Scientist: The target is acyl carrier protein from Rathayibacter: MMTSATEIFSALVGRAGELLAEKGEAWATEDVPTIHTSLRDLRLDSMEQVELISDLEVQFRVEIDDHRMREARTVGDVCNAIAGETKNSDPVREDF

The starting binder is an antibody Fv: VH: EVQLQQSGAELVKPGASVKLSCTASGFTSTGKIVHWVKQRPEKGLEWIGRILPRIGLTKYDPKFQDKATITADTSSNTAYLQLSSLTSEDTAVYYCAGNDAGDKDYWGQGTTLTVSS VL: DIQMTQSPASLSASVGETVTITCRASGNINKWLAWYQQKQGKSPQLLVYNANNLADGVPSRFSGSGSGTQYSLKINSLQPEDFGSYYCQHQGFSLTTFGGGTKLEIK

This is the structural model for those sequences.
């Protein structure tokens, strides 16, 4: 099955909103995240961010590369990291 | 291949506590999340809770919040389920399960707990 | 808490038949639903995740479908090895809930 960018984005924002709600918070209407939103602006602490990423990895059954995760700055960067781990059907032959 | 090996069967008295274990073997980069599941004889599956072993963060079903304590030791790739104040309602098989990247779950073989006076 | 209502509780069918097992969630679960098979005396095994994705190694005669609150597992051309119990599971991160199960008996 192909996982759409829309499904990944919706899951990320939905789960991040749930984590905020667990501590009694919510984004104002004008602050609802977009793909350009900085990860810092989600208002999750470092442990909550680990929880968010782990949850997404489990839900989408991917493992995000540590380098890509360290370089990620925006919601879009995380979404792209998840999308990029979609498996391609490539022959694994290195006969050259 | 990841395998989850659970501790052996337990026969315990009401009111006691027990600590069950679940050890991952094989490729050790797995285990981002470990679940514990209860199954009483001829009953369905009940989710107890889970742990993110890397950071020790737990979540529990409210029914088990005062019964179960889930911990993990990443140096030994082992997760634990401690059950307190045991009653006959705790007699069951307890499974651990883990999810990794890919399309496969890993389940332990189950530990039978019998609470009998 | 999301409750999962699974039906039927038991089912008898002949080899070669097609069967369908259903789960209803008490609220929208956005396809975060898995199906498990448990053969007698064995641990559960994942069949379907995210409502309609077959797990690795699962025969194509199994399929999942549904959205919102209504989900189904379909088994085409039932085989003798399909005997056992089946469970749906809402895979919410904070709360995870199994359905009551369906015991499938092969005639």
């Amino acid at each position: 099955m192909m996982t759409s960018a829309t499904e990944i984005f919706s899951a990320l924002v939905g789960r991040a909103g749930e984590l905020l709600a667990e501590k009694g918070e919510a984004w104002a209407t004008e602050d609802v995240p977009t793909i350009h939103t900085s990860l810092r602006d989600l208002r999750l602490d470092s442990m909550e961010q680990v929880e968010l990423i782990s949850d997404l990895e489990v839900q989408f059954r991917v493992e995000i590369d540590d380098h890509r995760m360290r370089e990620a700055r925006t919601v879009g960067d995380v979404c792209n990291a998840i999308a990029g781990e979609t498996k391609n059907s490539d022959p694994v032959r290195e006969d050259f | 291949e990841v395998q989850l090996q659970q501790s052996g069967a337990e026969l315990v008295k009401p009111g006691a506590s027990v600590k069950l274990s679940c050890t991952a073997s094989g490729f050790t980069s797995t285990g981002k999340i470990v679940h514990w599941v209860k199954q009483r004889p001829e009953k369905g599956l009940e989710w107890i809770g889970r742990i993110l072993p890397r950071i020790g963060l737990t979540k529990y079903d409210p029914k088990f919040q005062d019964k179960a304590t889930i911990t993990a030791d990443t140096s030994s790739n082992t997760a634990y389920l401690q059950l307190s104040s045991l009653t006959s309602e705790d007699t069951a098989v307890y499974y651990c399960a883990g999810n990794d990247a890919g399309d496969k779950d890993y389940w332990g073989q189950g530990t039978t707990l019998t609470v009998s006076s | 808490d999301i409750q999962m209502t699974q039906s039927p509780a038991s089912l008898s069918a002949s080899v070669g038949e097609t069967v369908t097992i259903t789960c209803r969630a008490s609220g929208n679960i956005n396809k975060w639903l898995a199906w498990y098979q448990q053969k007698q005396g064995k641990s559960p095994q994942l069949l379907v995740y995210n409502a309609n994705n077959l797990a690795d190694g699962v025969p194509s005669r199994f399929s999942g479908s549904g959205s919102g609150t209504q989900y189904s597992l379909k088994i085409n051309s039932l085989q003798p090895e399909d005997f056992g119990s089946y469970y749906c599971q809402h895979q919410g991160f904070s709360l995870t809930t199994f359905g009551g199960g369906t015991k499938l008996e092969i005639k």

How does it sit?

Colleague: I mark binder residues HC (heavy chain) or LC (light chain), numbered sequentially along each; unmarked residues are the target's. HC K32 forms a salt bridge with E57, HC R50 with E51, HC K59 with E22 and E51, and HC D105 with R61. HC I33 rests on V58, LC W32 on Q59 and F60, and LC F93 on R15 and D55. HC R50 and HC K59 lie near the like-charged R15. All structures and binding effects here are computed estimates, awaiting experimental confirmation.

Scientist: What happens with LC N53K in CDR-L2 plus LC S94K in CDR-L3?

Colleague: The mutant ranks lower than the start, which stays. Originally LC N53 touches M1 and LC S94 hydrogen-bonds to R15. The mutant cannot be placed reliably, so its contacts offer no explanation.

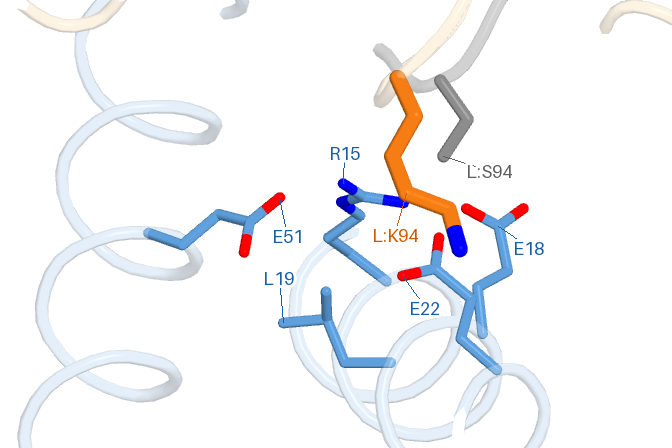
LC S94K, overlaid on the earlier pose, with the old side chain gray, the new one orange, and target R15, E18, L19, E22 and E51 blue. Here and below, any dashes link polar atoms that lie close in one sampled model; the text counts only contacts that most of the models share.

Scientist: And HC I33F, in CDR-H1?

Colleague: Predicted binding is improved, making this the running best. Isoleucine reaches only V58, whereas phenylalanine covers S54, D55 and V58, and HC K32 also settles against V58. The broad ring probably fits this helical surface more fully.

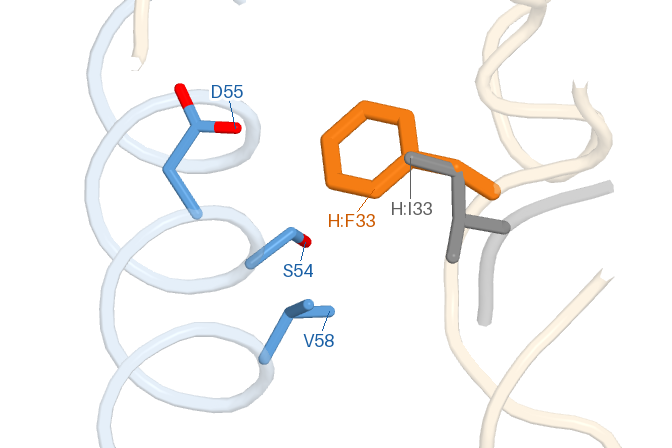
HC I33F with target S54, D55 and V58.

Scientist: What about LC S94K alone?

Colleague: It is inferior by the score and is dropped. Serine here grazes R15, E18 and E22; lysine only brushes the glutamates, forming no salt bridge. HC G102 also loses its backbone hydrogen bond to R61. Nearby R15 may make another positive charge unwelcome.

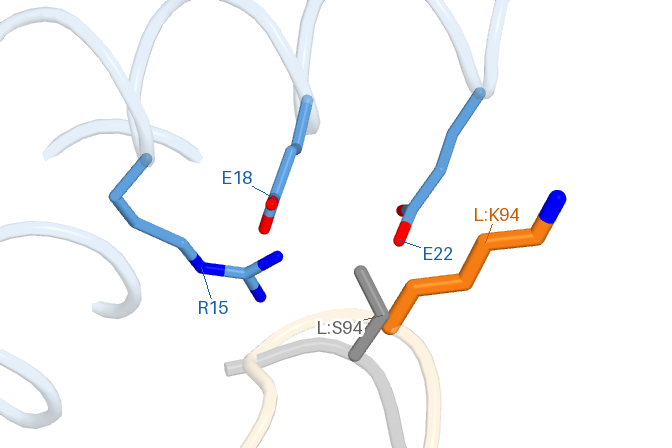
LC S94K with target R15, E18 and E22.

Scientist: How does LC W32Y fare, in CDR-L1?

Colleague: It ranks lower, so tryptophan stays. Tyrosine keeps Q59 but lets go of F60, and LC N53 leaves M1. The smaller ring apparently covers too little in this pose.

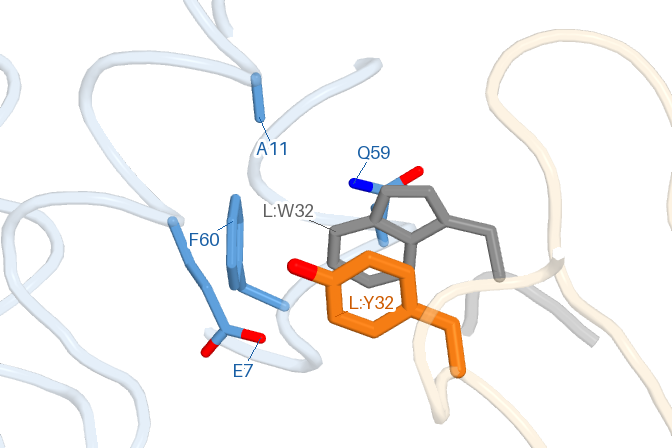
LC W32Y with target E7, A11, Q59 and F60.

Scientist: And HC I55K, in CDR-H2?

Colleague: Predicted binding is reduced, and isoleucine is retained. It lies against M47 and V50, while lysine keeps only V50. This nonpolar patch likely prefers a branched hydrocarbon to a flexible, charged chain.

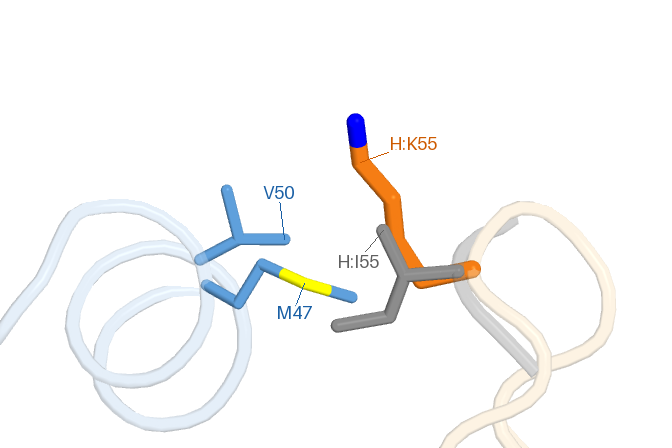
HC I55K with target M47 and V50.

Scientist: What does LC N52G do, in CDR-L2?

Colleague: Predicted binding is essentially unchanged, and the running best keeps asparagine. Neither residue makes lasting contact with the target, which plausibly explains the indifference.

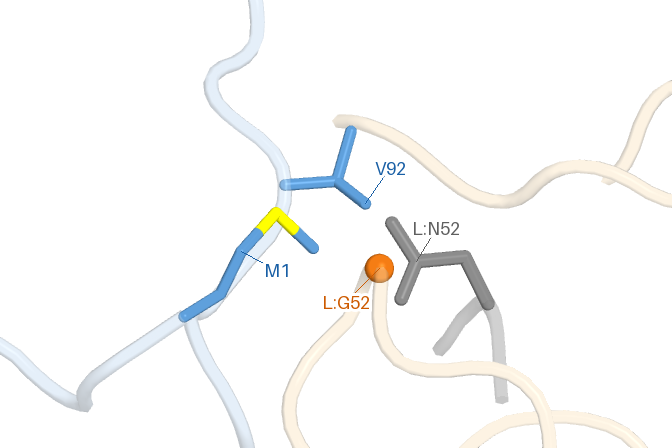
LC N52G with target M1 and V92.

Scientist: What about HC R54D in CDR-H2 together with HC G102Q in CDR-H3?

Colleague: That mutant ranks far lower and is discarded. Beforehand, HC R54 skims V50 and the HC G102 backbone hydrogen-bonds to R61; afterwards there is no dependable pose. Aspartate might be repelled by this acidic helix, or the CDR-H3 loop might need glycine's flexibility, but the effects cannot be separated.

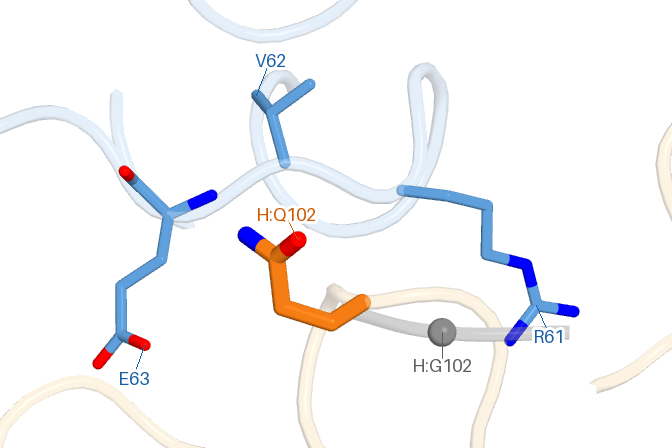
HC G102Q with target R61, V62 and E63.

Scientist: And LC F93V, in CDR-L3?

Colleague: It ranks far higher and becomes the running best. Phenylalanine lies on R15 and D55, while valine nestles against R15, E18, L19 and E22. LC K31 gains a salt bridge to E7 and a backbone hydrogen bond to Q59, and LC W32 reaches D55, although the HC G102 bond to R61 goes. The compact side chain seems to let the light chain settle more snugly against the helices.

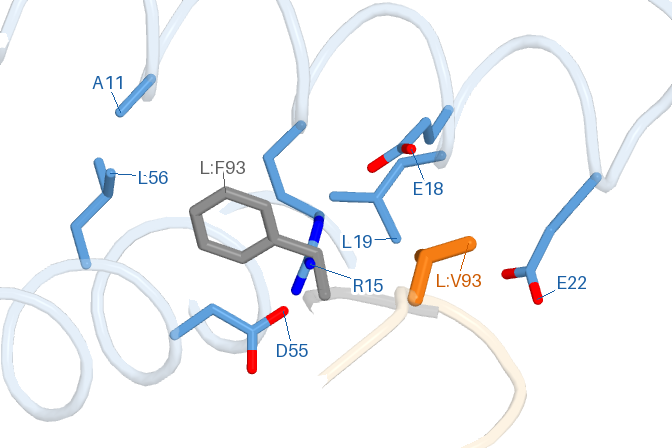
LC F93V with target A11, R15, E18, L19, E22, D55 and L56.

Scientist: How about LC K31N with LC W32F, both in CDR-L1?

Colleague: Predicted binding is greatly reduced, so neither is kept. Asparagine loses lysine's links to E7 and Q59. Tryptophan spans A11, R15, D55, L56 and Q59, but phenylalanine meets only Q59 and F60, and LC N50 disengages from those same residues. Lost charge and a smaller ring could both contribute.

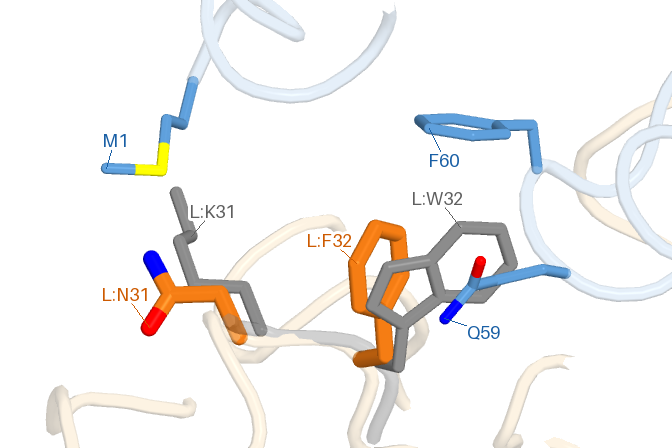
LC W32F and LC K31N with target M1, Q59 and F60, the old binder overlaid on the new pose.

Scientist: And HC G31I in CDR-H1 with HC D100S in CDR-H3?

Colleague: This mutant is superior by the score, and both replacements join the running best. Glycine grazes S54, while isoleucine has no stable contact. Aspartate only brushes R61, whereas serine makes a backbone hydrogen bond to it. HC K32 adds a salt bridge to E63, and HC L52 meets E51. The loops may be seated better, though neither replacement can take the credit alone.

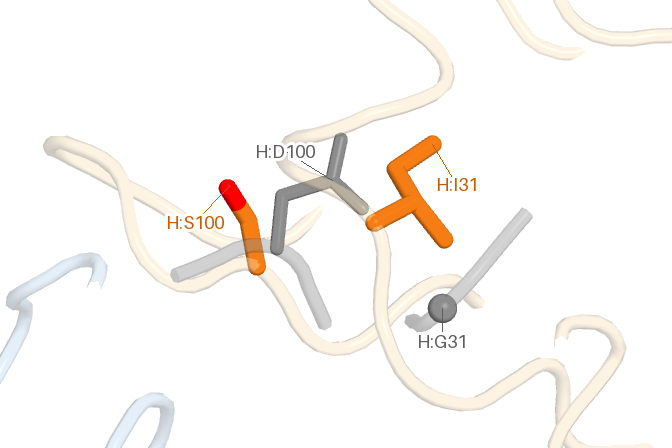
HC D100S and HC G31I, with no target residue near enough to draw.

Scientist: What does LC W32Y do on this background?

Colleague: It ranks about level, and tryptophan stays. Tyrosine gives up A11, keeps R15 and Q59, and adds a hydrogen bond to Q59, which may compensate. Unlike before, tryptophan has no F60 contact to lose, so the cost of this replacement appears to depend on the pose.

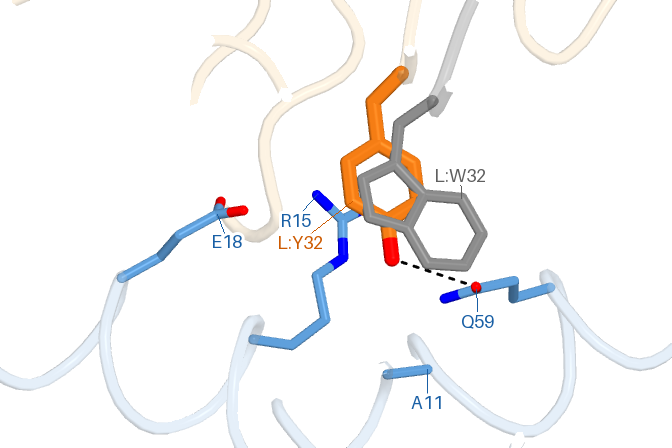
LC W32Y with target A11, R15, E18 and Q59.

Scientist: And LC G92W, in CDR-L3?

Colleague: It ranks lower, so glycine remains. Glycine hardly touches R15, while tryptophan contacts A11, R15, E18 and Q59 and hydrogen-bonds to E18. However, LC W32 leaves R15, and backbone hydrogen bonds from LC Q91 to R15 and HC S100 to R61 disappear. HC A101 gains V62, but R15 now lies near the positive HC R50 and HC K59. The bulk seems to disturb more than it adds.

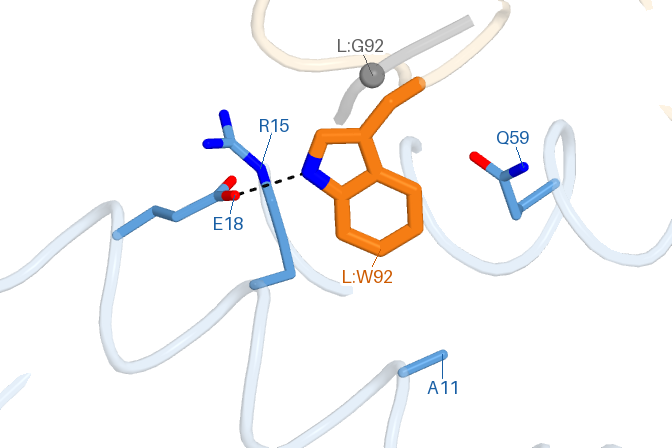
LC G92W with target A11, R15, E18 and Q59, the old binder overlaid on the new pose.

Scientist: What about the reversion LC V93F?

Colleague: Predicted binding is reduced, and valine stays. Phenylalanine keeps R15 but trades E18 and L19 for D55 and Q59. R15 loses LC W32 and LC Q91 and sits near HC R50. HC A101 touches V62 and HC G102 regains its R61 bond, apparently without making up the loss.

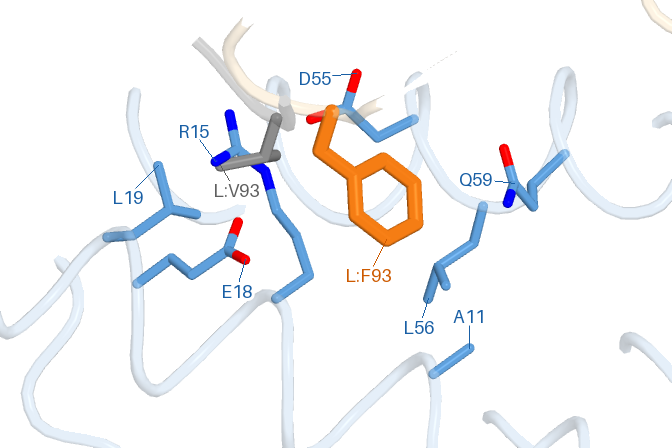
LC V93F with target A11, R15, E18, L19, D55, L56 and Q59.

Scientist: And HC D105P, in CDR-H3?

Colleague: By the score it is inferior, so aspartate is retained. The salt bridge to R61 gives way to a glancing touch. The HC S100 bond to R61 and the HC K32 bridge to E63 also vanish, though HC K32 gains S54. Losing the charge probably matters, and proline may also distort the loop.

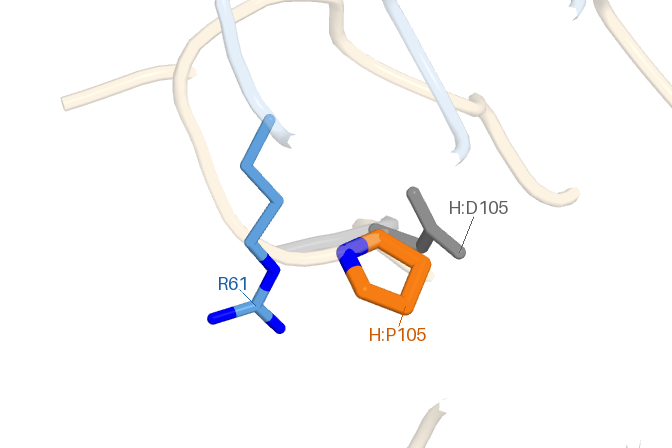
HC D105P with target R61.

Scientist: How does LC V93Y fare?

Colleague: It ranks lower than the running best, which stands. Like phenylalanine, tyrosine keeps R15 and swaps E18 and L19 for D55 and Q59. It hydrogen-bonds to Q59, and HC A101 gains V62. But R15 again loses LC W32 and LC Q91, lying near HC R50 and HC K59, and HC S100 releases R61. Both aromatic rings seem too large here.

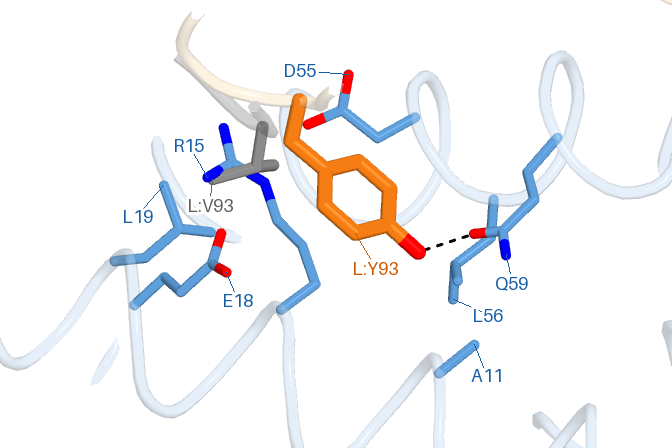
LC V93Y with target A11, R15, E18, L19, D55, L56 and Q59.

Scientist: Which design is best overall?

Colleague: The one carrying HC G31I, HC I33F, HC D100S and LC F93V, which ranks far higher than the start and has a confidently predicted interface: VH: EVQLQQSGAELVKPGASVKLSCTASGFTSTIKFVHWVKQRPEKGLEWIGRILPRIGLTKYDPKFQDKATITADTSSNTAYLQLSSLTSEDTAVYYCAGNSAGDKDYWGQGTTLTVSS VL: DIQMTQSPASLSASVGETVTITCRASGNINKWLAWYQQKQGKSPQLLVYNANNLADGVPSRFSGSGSGTQYSLKINSLQPEDFGSYYCQHQGVSLTTFGGGTKLEIK

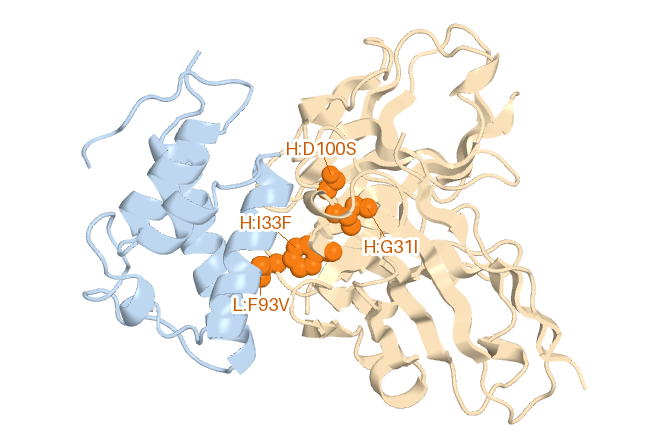
The whole final complex, with the target pale blue, the binder pale orange and side chains differing from the start as orange spheres.

Scientist: So what does this target want from a binder?

Colleague: The predictions favor complementary charges: HC K32 facing E57 and E63, HC R50 facing E51, HC K59 facing E22 and E51, and an acidic HC D105 facing R61, which the HC S100 backbone also holds. They favor an aromatic HC F33 across S54, D55 and V58, a nonpolar HC I55 on M47 and V50, and a compact LC V93 against R15, E18 and L19. LC W32 supplies a broad ring beside R15 and Q59, where tyrosine is tolerated in the final setting.

They disfavor bulky rings at LC positions 92 and 93, lysine at HC 55 or LC 94, and proline at HC 105. Around R15 especially, extra contacts appear not to pay when they displace existing ones and bring positive charges together.